An arginine on one strand of the target, a cystatin domain-containing protein from Pomacea canaliculata, faces a cluster of acidic side chains from the starting nanobody. Every structure and binding effect described here is computed, and none has been measured.

The target sequence: MEQENQMCGGLTKTRDAGEKEQALADKVRPSLEKEEGKTFPKYVATKYRSQVVNGINYFIKIDVAEPQSFIHAKIFRPLPGSNQDVTLEKYEKGHTASDEIQYIP

The starting nanobody: QVQLVETGGGLVQAGGSLRLSCAASGNISSIYGMGWFRQAPGKQRELVAAIYSGGPTLYADSVKGRFTISRDNTKGSVYLQMNSLKPEDTAVYYCAASLDDPDLEDDGYWGRGTQVTVSS

The two are predicted to dock like this:
């Protein structure tokens, strides 16, 4: 393992989600729906921030159609060419459209 | 727009060294990350090494301890020092750069590649 003081990158600025971010969100949708015990009627990635780690963490704001119904999901994308899968690391529910995406420890 | 030109590839015996260079031109002030990918015949392209604004570096496990990425921030150039080369390092090596984003693979600009061949 590298030194602890070898920093991961900081969070990038907030950007609009595109097809790539929606695809990442879709890959973890089954995990999110299992954790929440329901099927989301809407599931649209709207904004994201990213962080360089040993791969890329994506922090995606997902619109799930309820009042105060945005989820901020921390999604890990492994290095290209690795045998690792995209994973849902953590998430926060109950966010609003205007809430900024913050780092999720 | 960013254009990337790789140099430094060639034929080398196993155990030898090569240094790849990638020169960027165009809107180099917006480059967030630069790195090297490689693709051997019949294989998927894989990340070899990357270096990002602020200094973080990433390496594929297969090259850790043998390859070193470095960057000249003022020129937008990136370098890959490849030591202790093995026949399995044989591939076309591509330079990639991303603007304002760390995703080199899906959002990046690409060079045309340089061949590295390691003979046994």
């Amino acid at each position: 393992m590298e030194q602890e003081n070898q920093m991961c990158g900081g969070l990038t600025k907030t950007r609009d989600a595109g097809e790539k971010e929606q695809a990442l969100a879709d890959k973890v949708r089954p995990s999110l729906e299992k954790e929440e015990g329901k099927t989301f009627p809407k599931y649209v990635a709207t904004k994201y921030r990213s962080q360089v780690v040993n791969g890329i963490n994506y922090f995606i704001k997902i619109d799930v159609a309820e009042p105060q119904s945005f989820i901020h999901a921390k999604i890990f994308r492994p290095l290209p060419g690795s045998n690792q899968d995209v994973t849902l690391e953590k998430y926060e529910k109950g966010h609003t459209a205007s809430d900024e995406i913050q780092y999720i420890p | 727009q960013v254009q990337l030109v790789e140099t430094g590839g060639g034929l080398v015996q196993a155990g030898g060294s090569l240094r790849l260079s990638c020169a960027a031109s165009g809107n180099i002030s917006s480059i967030y990350g630069m790195g090297w990918f490689r693709q051997a015949p019949g294989k998927q392209r894989e990340l070899v090494a990357a270096i990002y604004s602020g200094g973080p570096t990433l390496y594929a496990d297969s090259v850790k301890g043998r390859f070193t990425i470095s960057r000249d921030n003022t020129k937008g150039s990136v370098y890959l020092q490849m030591n202790s080369l093995k026949p399995e390092d044989t591939a076309v090596y591509y330079c990639a750069a991303s603007l304002d984003d760390p995703d080199l693979e899906d959002d990046g600009y690409w060079g045309r590649g340089t061949q590295v061949t390691v003979s046994s």

Numbering runs sequentially along each chain, without an antibody scheme. The arginine is target R77, which forms salt bridges with D103, E105 and D106 of the binder's CDR3. Binder D103 and D107 also pair with target K20. Beside this charged patch, binder P102 rests on target S50, V52 and I56, while CDR2 and the framework cover target V52, L79 and P80. Each trial alters the best design so far, called the baseline.

Trial 1 makes D100L and D106V in CDR3, and predicted affinity falls. D100 had hydrogen-bonded through backbone to target R15, and D106 had paired with target R77 while lying against K20. The variant has no reliable placement. Hydrophobic side chains may suit this basic surface poorly, though either substitution could be responsible.

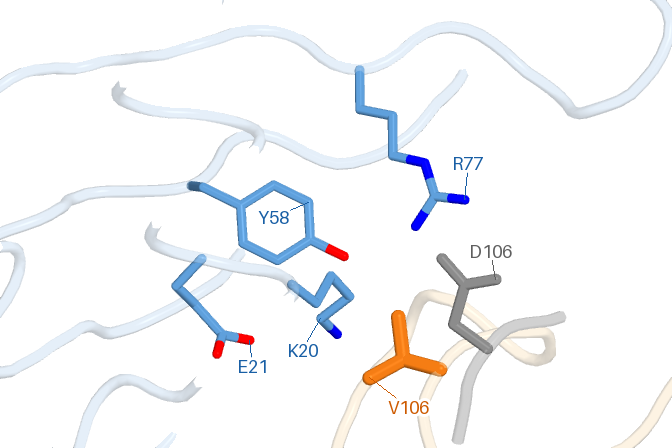
D106V near target K20, E21, Y58 and R77, overlaid on the earlier pose, with the old side chain gray, the new one orange and target residues blue. Here and below, any dashes link polar atoms that lie close in one sampled model; the text counts only contacts that most of the models share.

With D101Y and D103W in CDR3, trial 2 is predicted to grip the target worse. D101 had hydrogen-bonded to target Y48, and D103 to target Y58 alongside its salt bridges. No convincing complex emerges; plausibly, bulky rings cannot stand in for small carboxylates here.

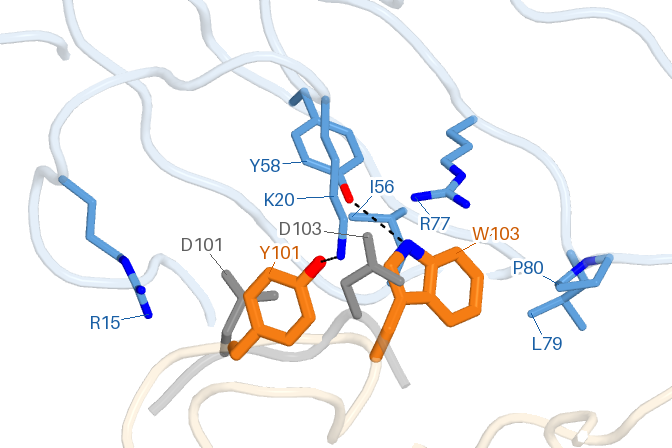
D103W and D101Y with target R15, K20, Y58 and R77.

For D103Q and E105N in trial 3, the computed change in binding is a decrease. Both CDR3 acids had paired with target R77, and the model cannot place the variant with confidence. Amides can hydrogen-bond but carry no charge, so removing both acids together may cost too much attraction.

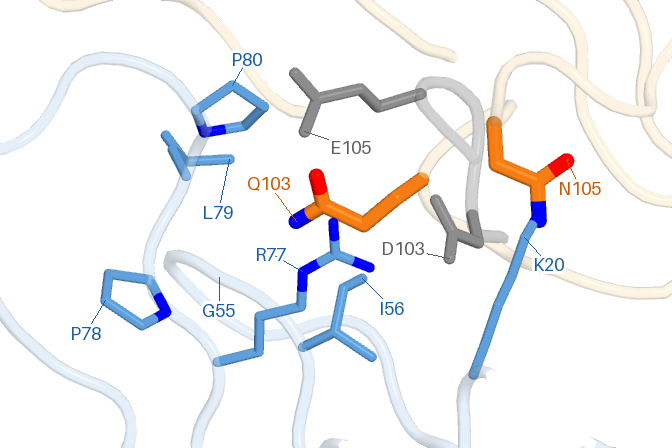
D103Q and E105N with target K20, R77 and P80.

Trial 4, with P56L and L58Q in CDR2, is expected to bind more tightly than the baseline. The proline only grazed target M7, C8 and V52, whereas the leucine packs against them. Q58 keeps the old leucine's contact with target V52 and L79 and adds hydrogen bonds to the backbone of target V53 and G55. Glutamine seems well suited, offering a greasy stem and a polar tip, but either substitution could contribute. Both are carried forward.

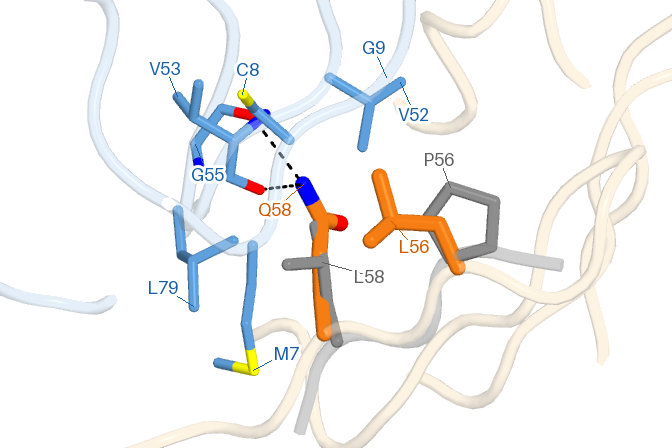
L58Q and P56L with target M7, C8, V52, V53, G55 and L79.

Predicted affinity is essentially unchanged after Y59R in CDR2 and D100E in CDR3, in trial 5. Arginine, like the tyrosine, merely brushes target N54 and L79. E100 trades the backbone hydrogen bond to target R15 for a salt bridge, which may be worth little in competition with water. The baseline stays.

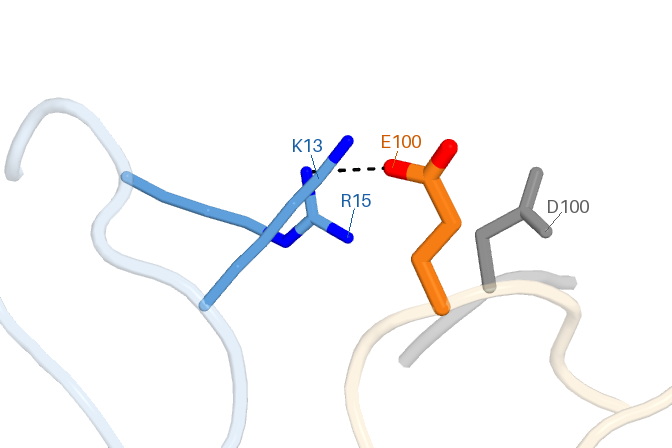
D100E with target K13 and R15.

With D101T and E105G in CDR3, trial 6 grips better in the model. D101, which in this baseline pairs with target R15, becomes a threonine that packs against it. G105 gives up the salt bridge to target R77 and the contact with P80. Binder D103 also stops packing on target K20 and comes near the like charge of E21. These contacts do not explain the gain; perhaps a less crowded set of acids or a more flexible backbone helps. Both substitutions join the baseline.

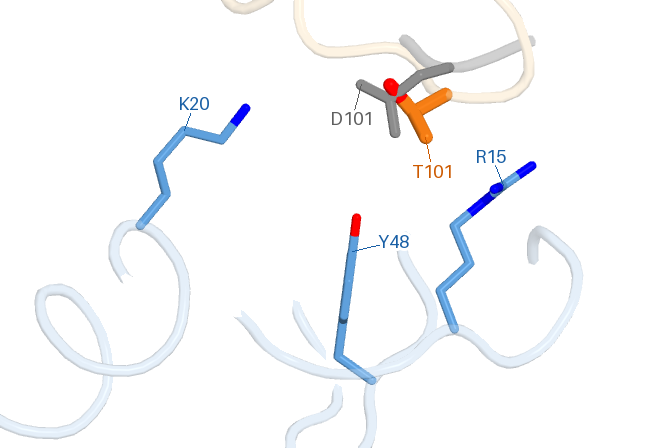
D101T with target R15, K20 and Y48.

Trial 7 combines Y59M in CDR2 with T101S in CDR3, and the computed binding shows no real change. M59 gains a backbone hydrogen bond to target N54, while serine, lacking threonine's methyl group, scarcely reaches target R15. Binder D103 is no longer close to target E21. These effects may cancel or simply be small, and neither substitution is kept.

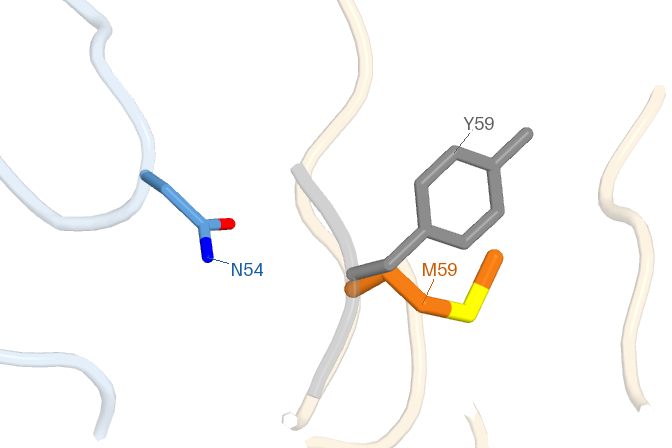
Y59M with target N54.

Trial 8, with G54L in CDR2 and D106W in CDR3, is expected to bind far less tightly. G54 had no lasting target contact, whereas D106 paired with both target K20 and R77. No dependable pose is found. Tryptophan cannot make those salt bridges, and leucine may strain a turn that relies on glycine.

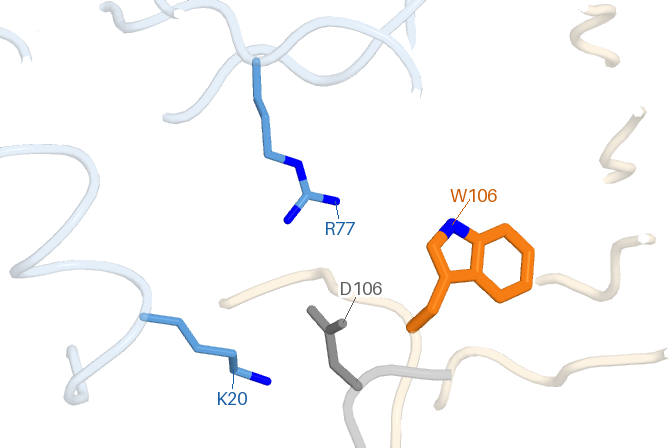
D106W near target K20 and R77, overlaid on the earlier pose.

Predicted affinity drops after G55R and L56Y in CDR2, in trial 9. Binder position 55 has no stable contact before or after, and Y56 lies on target C8 where the leucine lay on V52. The ring may fit less well, or the loop may miss its glycine; the contacts leave this open.

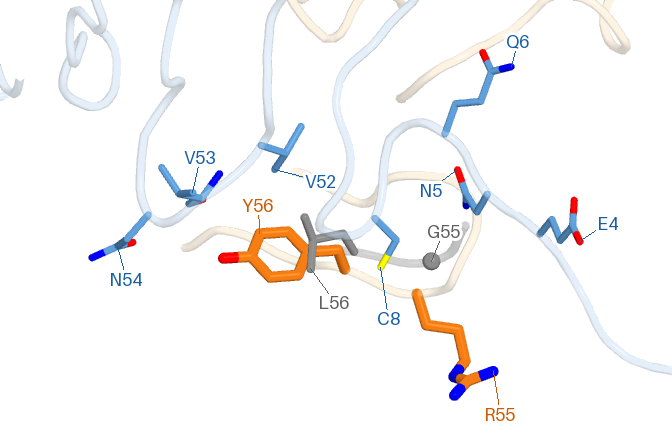
L56Y and G55R with target C8, V52, V53 and N54.

With G54A and Q58G in CDR2, trial 10 has a much weaker modelled grip. Glycine removes the side chain that packed on target V52 and L79 and bonded to the target backbone, and the placement becomes uncertain. That loss is a likely cause, but binder G54 was also replaced in trial 8, so it remains a suspect.

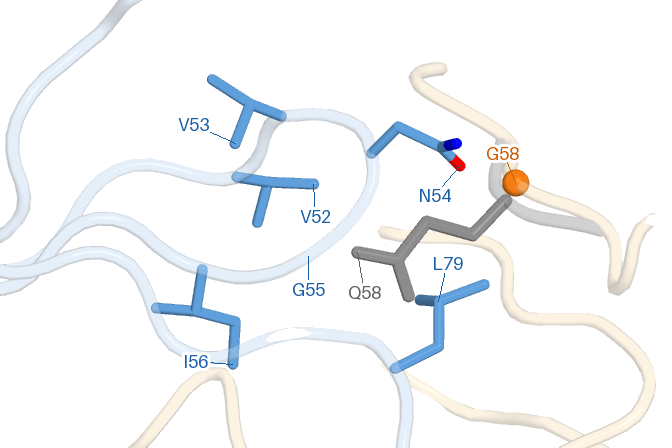
Q58G near target V52, V53, G55 and L79, overlaid on the earlier pose.

For P102L and D106R in trial 11, the computed change is a large decrease. The CDR3 proline had nestled against target S50, V52 and I56, and D106 had paired with target K20 and R77. The variant has no trustworthy pose. Arginine would bring positive charge to a positive patch, and leucine lacks the ring that presumably shapes the loop.

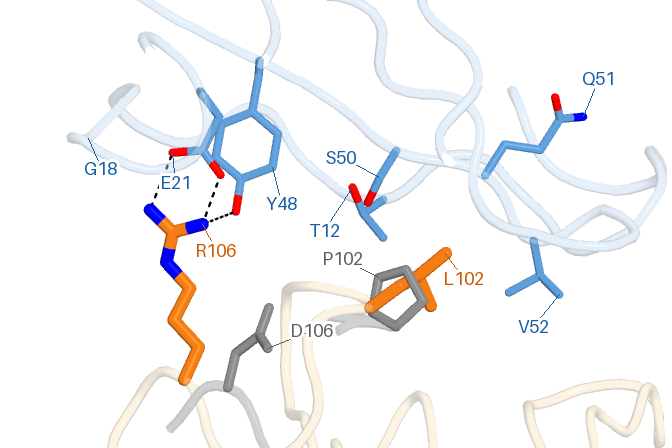
P102L and D106R with target E21, Y48, S50 and V52.

Trial 12, with Y32T in CDR1 and D106Q in CDR3, is expected to bind less tightly. The tyrosine's faint contact with target T12 and V52 disappears. Q106 still lies against target K20, with a backbone hydrogen bond, but the salt bridges are gone. Either loss could matter.

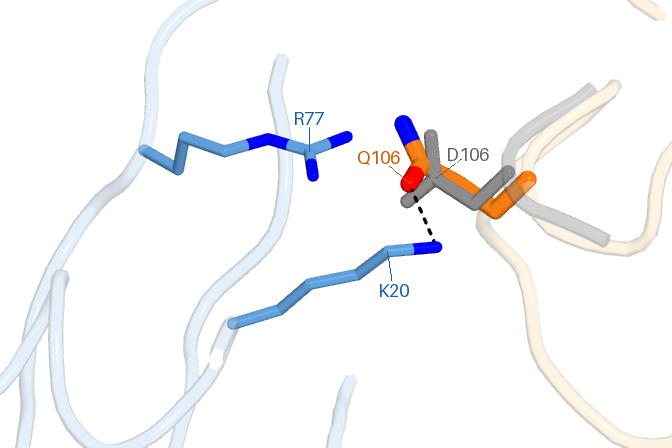
D106Q with target K20 and R77.

Predicted affinity falls sharply after P102R and D103S in CDR3, in trial 13. These remove the proline's packing on target S50, V52 and I56 and the aspartate's bonds to target Y58 and R77, and no credible pose remains. A long, charged arginine seems a poor match for the proline's largely nonpolar seat, though the lost acid may count as much.

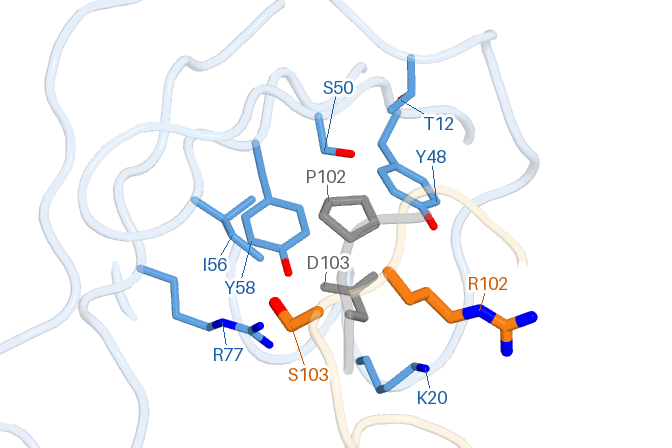
P102R and D103S near target S50, I56, Y58 and R77, overlaid on the earlier pose.

With D100M and D106S in CDR3, trial 14 is predicted to grip about as well as the baseline. M100 keeps the backbone hydrogen bond to target R15, S106 replaces its salt bridges with a backbone hydrogen bond to target K20, and binder D103 is again clear of target E21. Charge at 100 and 106 therefore looks dispensable in this combination, so lost charge alone is unlikely to explain the earlier results at 106. The baseline stands.

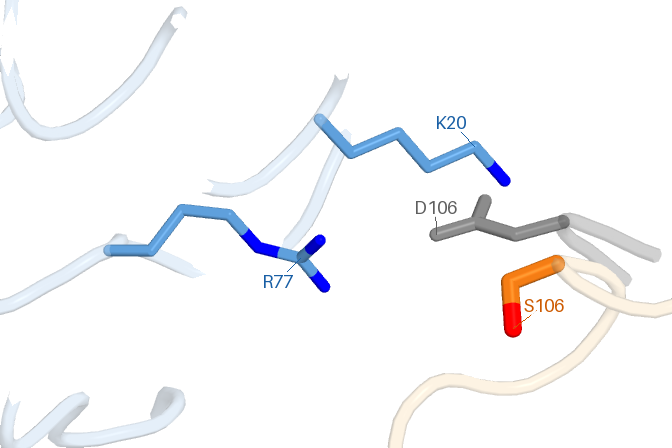
D106S with target K20 and R77.

For L56P in CDR2 and D103E in CDR3, trial 15 gives a computed increase in binding. The restored proline packs on target C8 and G9 instead of V52. E103 keeps its packing and hydrogen bond with target Y58 and adds contact with target I56, although it loses the R77 salt bridge and stays near target E21. The extra methylene may improve the fit, but the proline could also contribute. Both are carried forward.

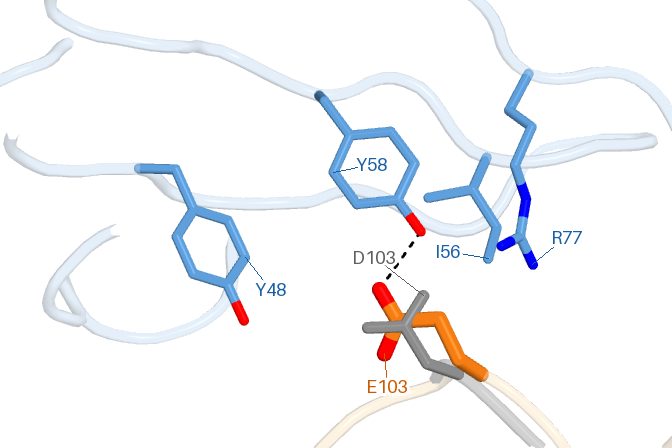
D103E with target Y48, I56, Y58 and R77.

Trial 16, with L99V and D106G in CDR3, is expected to bind far more weakly. L99 had no persistent target contact, D106 paired with target K20, and the variant cannot be placed reliably. Since serine was tolerated at 106, glycine may loosen the loop too much, or L99 may support it from within.

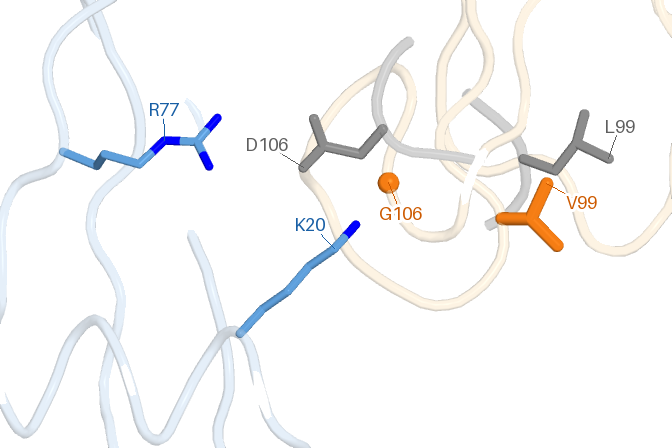
D106G and L99V with target K20 and R77.

Predicted affinity is greatly reduced after P56E in CDR2 and D100N in CDR3, in trial 17. The binder adopts a different pose, in which E56 only skims target G9 and N100 loses the hydrogen bond to target R15. A carboxylate may be unwelcome against the uncharged target C8 and G9, but the shift obscures each substitution's role.

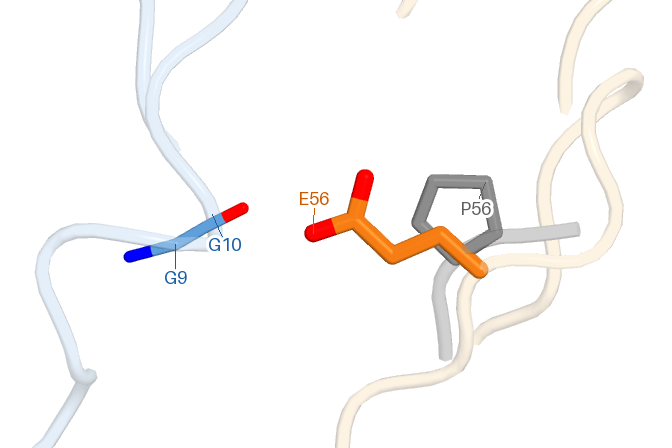
P56E with target G9 and G10, with the old binder overlaid on the new pose.

The best design is that of trial 15, which differs from the start by L58Q, D101T, D103E and E105G. It is predicted to bind far better than the start, with a moderately confident interface.

Its sequence: QVQLVETGGGLVQAGGSLRLSCAASGNISSIYGMGWFRQAPGKQRELVAAIYSGGPTQYADSVKGRFTISRDNTKGSVYLQMNSLKPEDTAVYYCAASLDTPELGDDGYWGRGTQVTVSS

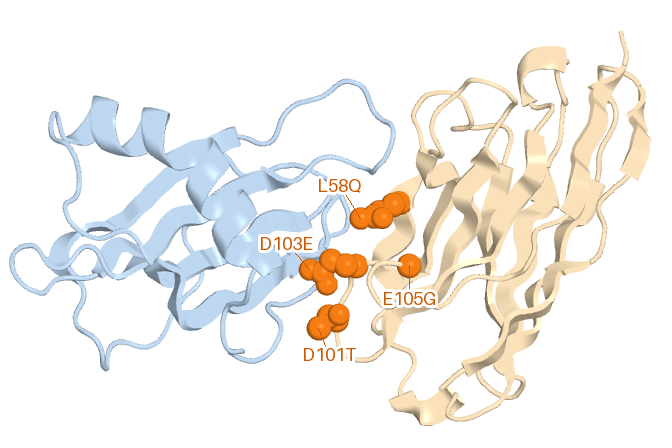
The final complex, with the target pale blue, the binder pale orange and the side chains that differ from the start as orange spheres.

Because substitutions came in pairs, preferences at single positions are inferences. The predictions favor a binder that covers the target's nonpolar V52, I56, L79 and P80, using framework F37 and L47, Y52 in CDR2 and a compact proline at 102. They favor glutamine at binder 58, to pack and reach the target backbone, and proline or leucine at 56. In CDR3 they favor glutamate at 103 against target Y58, a small polar residue at 101 by target R15, glycine at 105, and aspartate or perhaps serine at 106 by target K20. Salt bridges to target R77 appear optional, since the best design has none. The predictions argue against bulky, hydrophobic or positive side chains at binder 106, an acid at 56, neutral replacements at 103, and the loss of G54, Q58 or P102.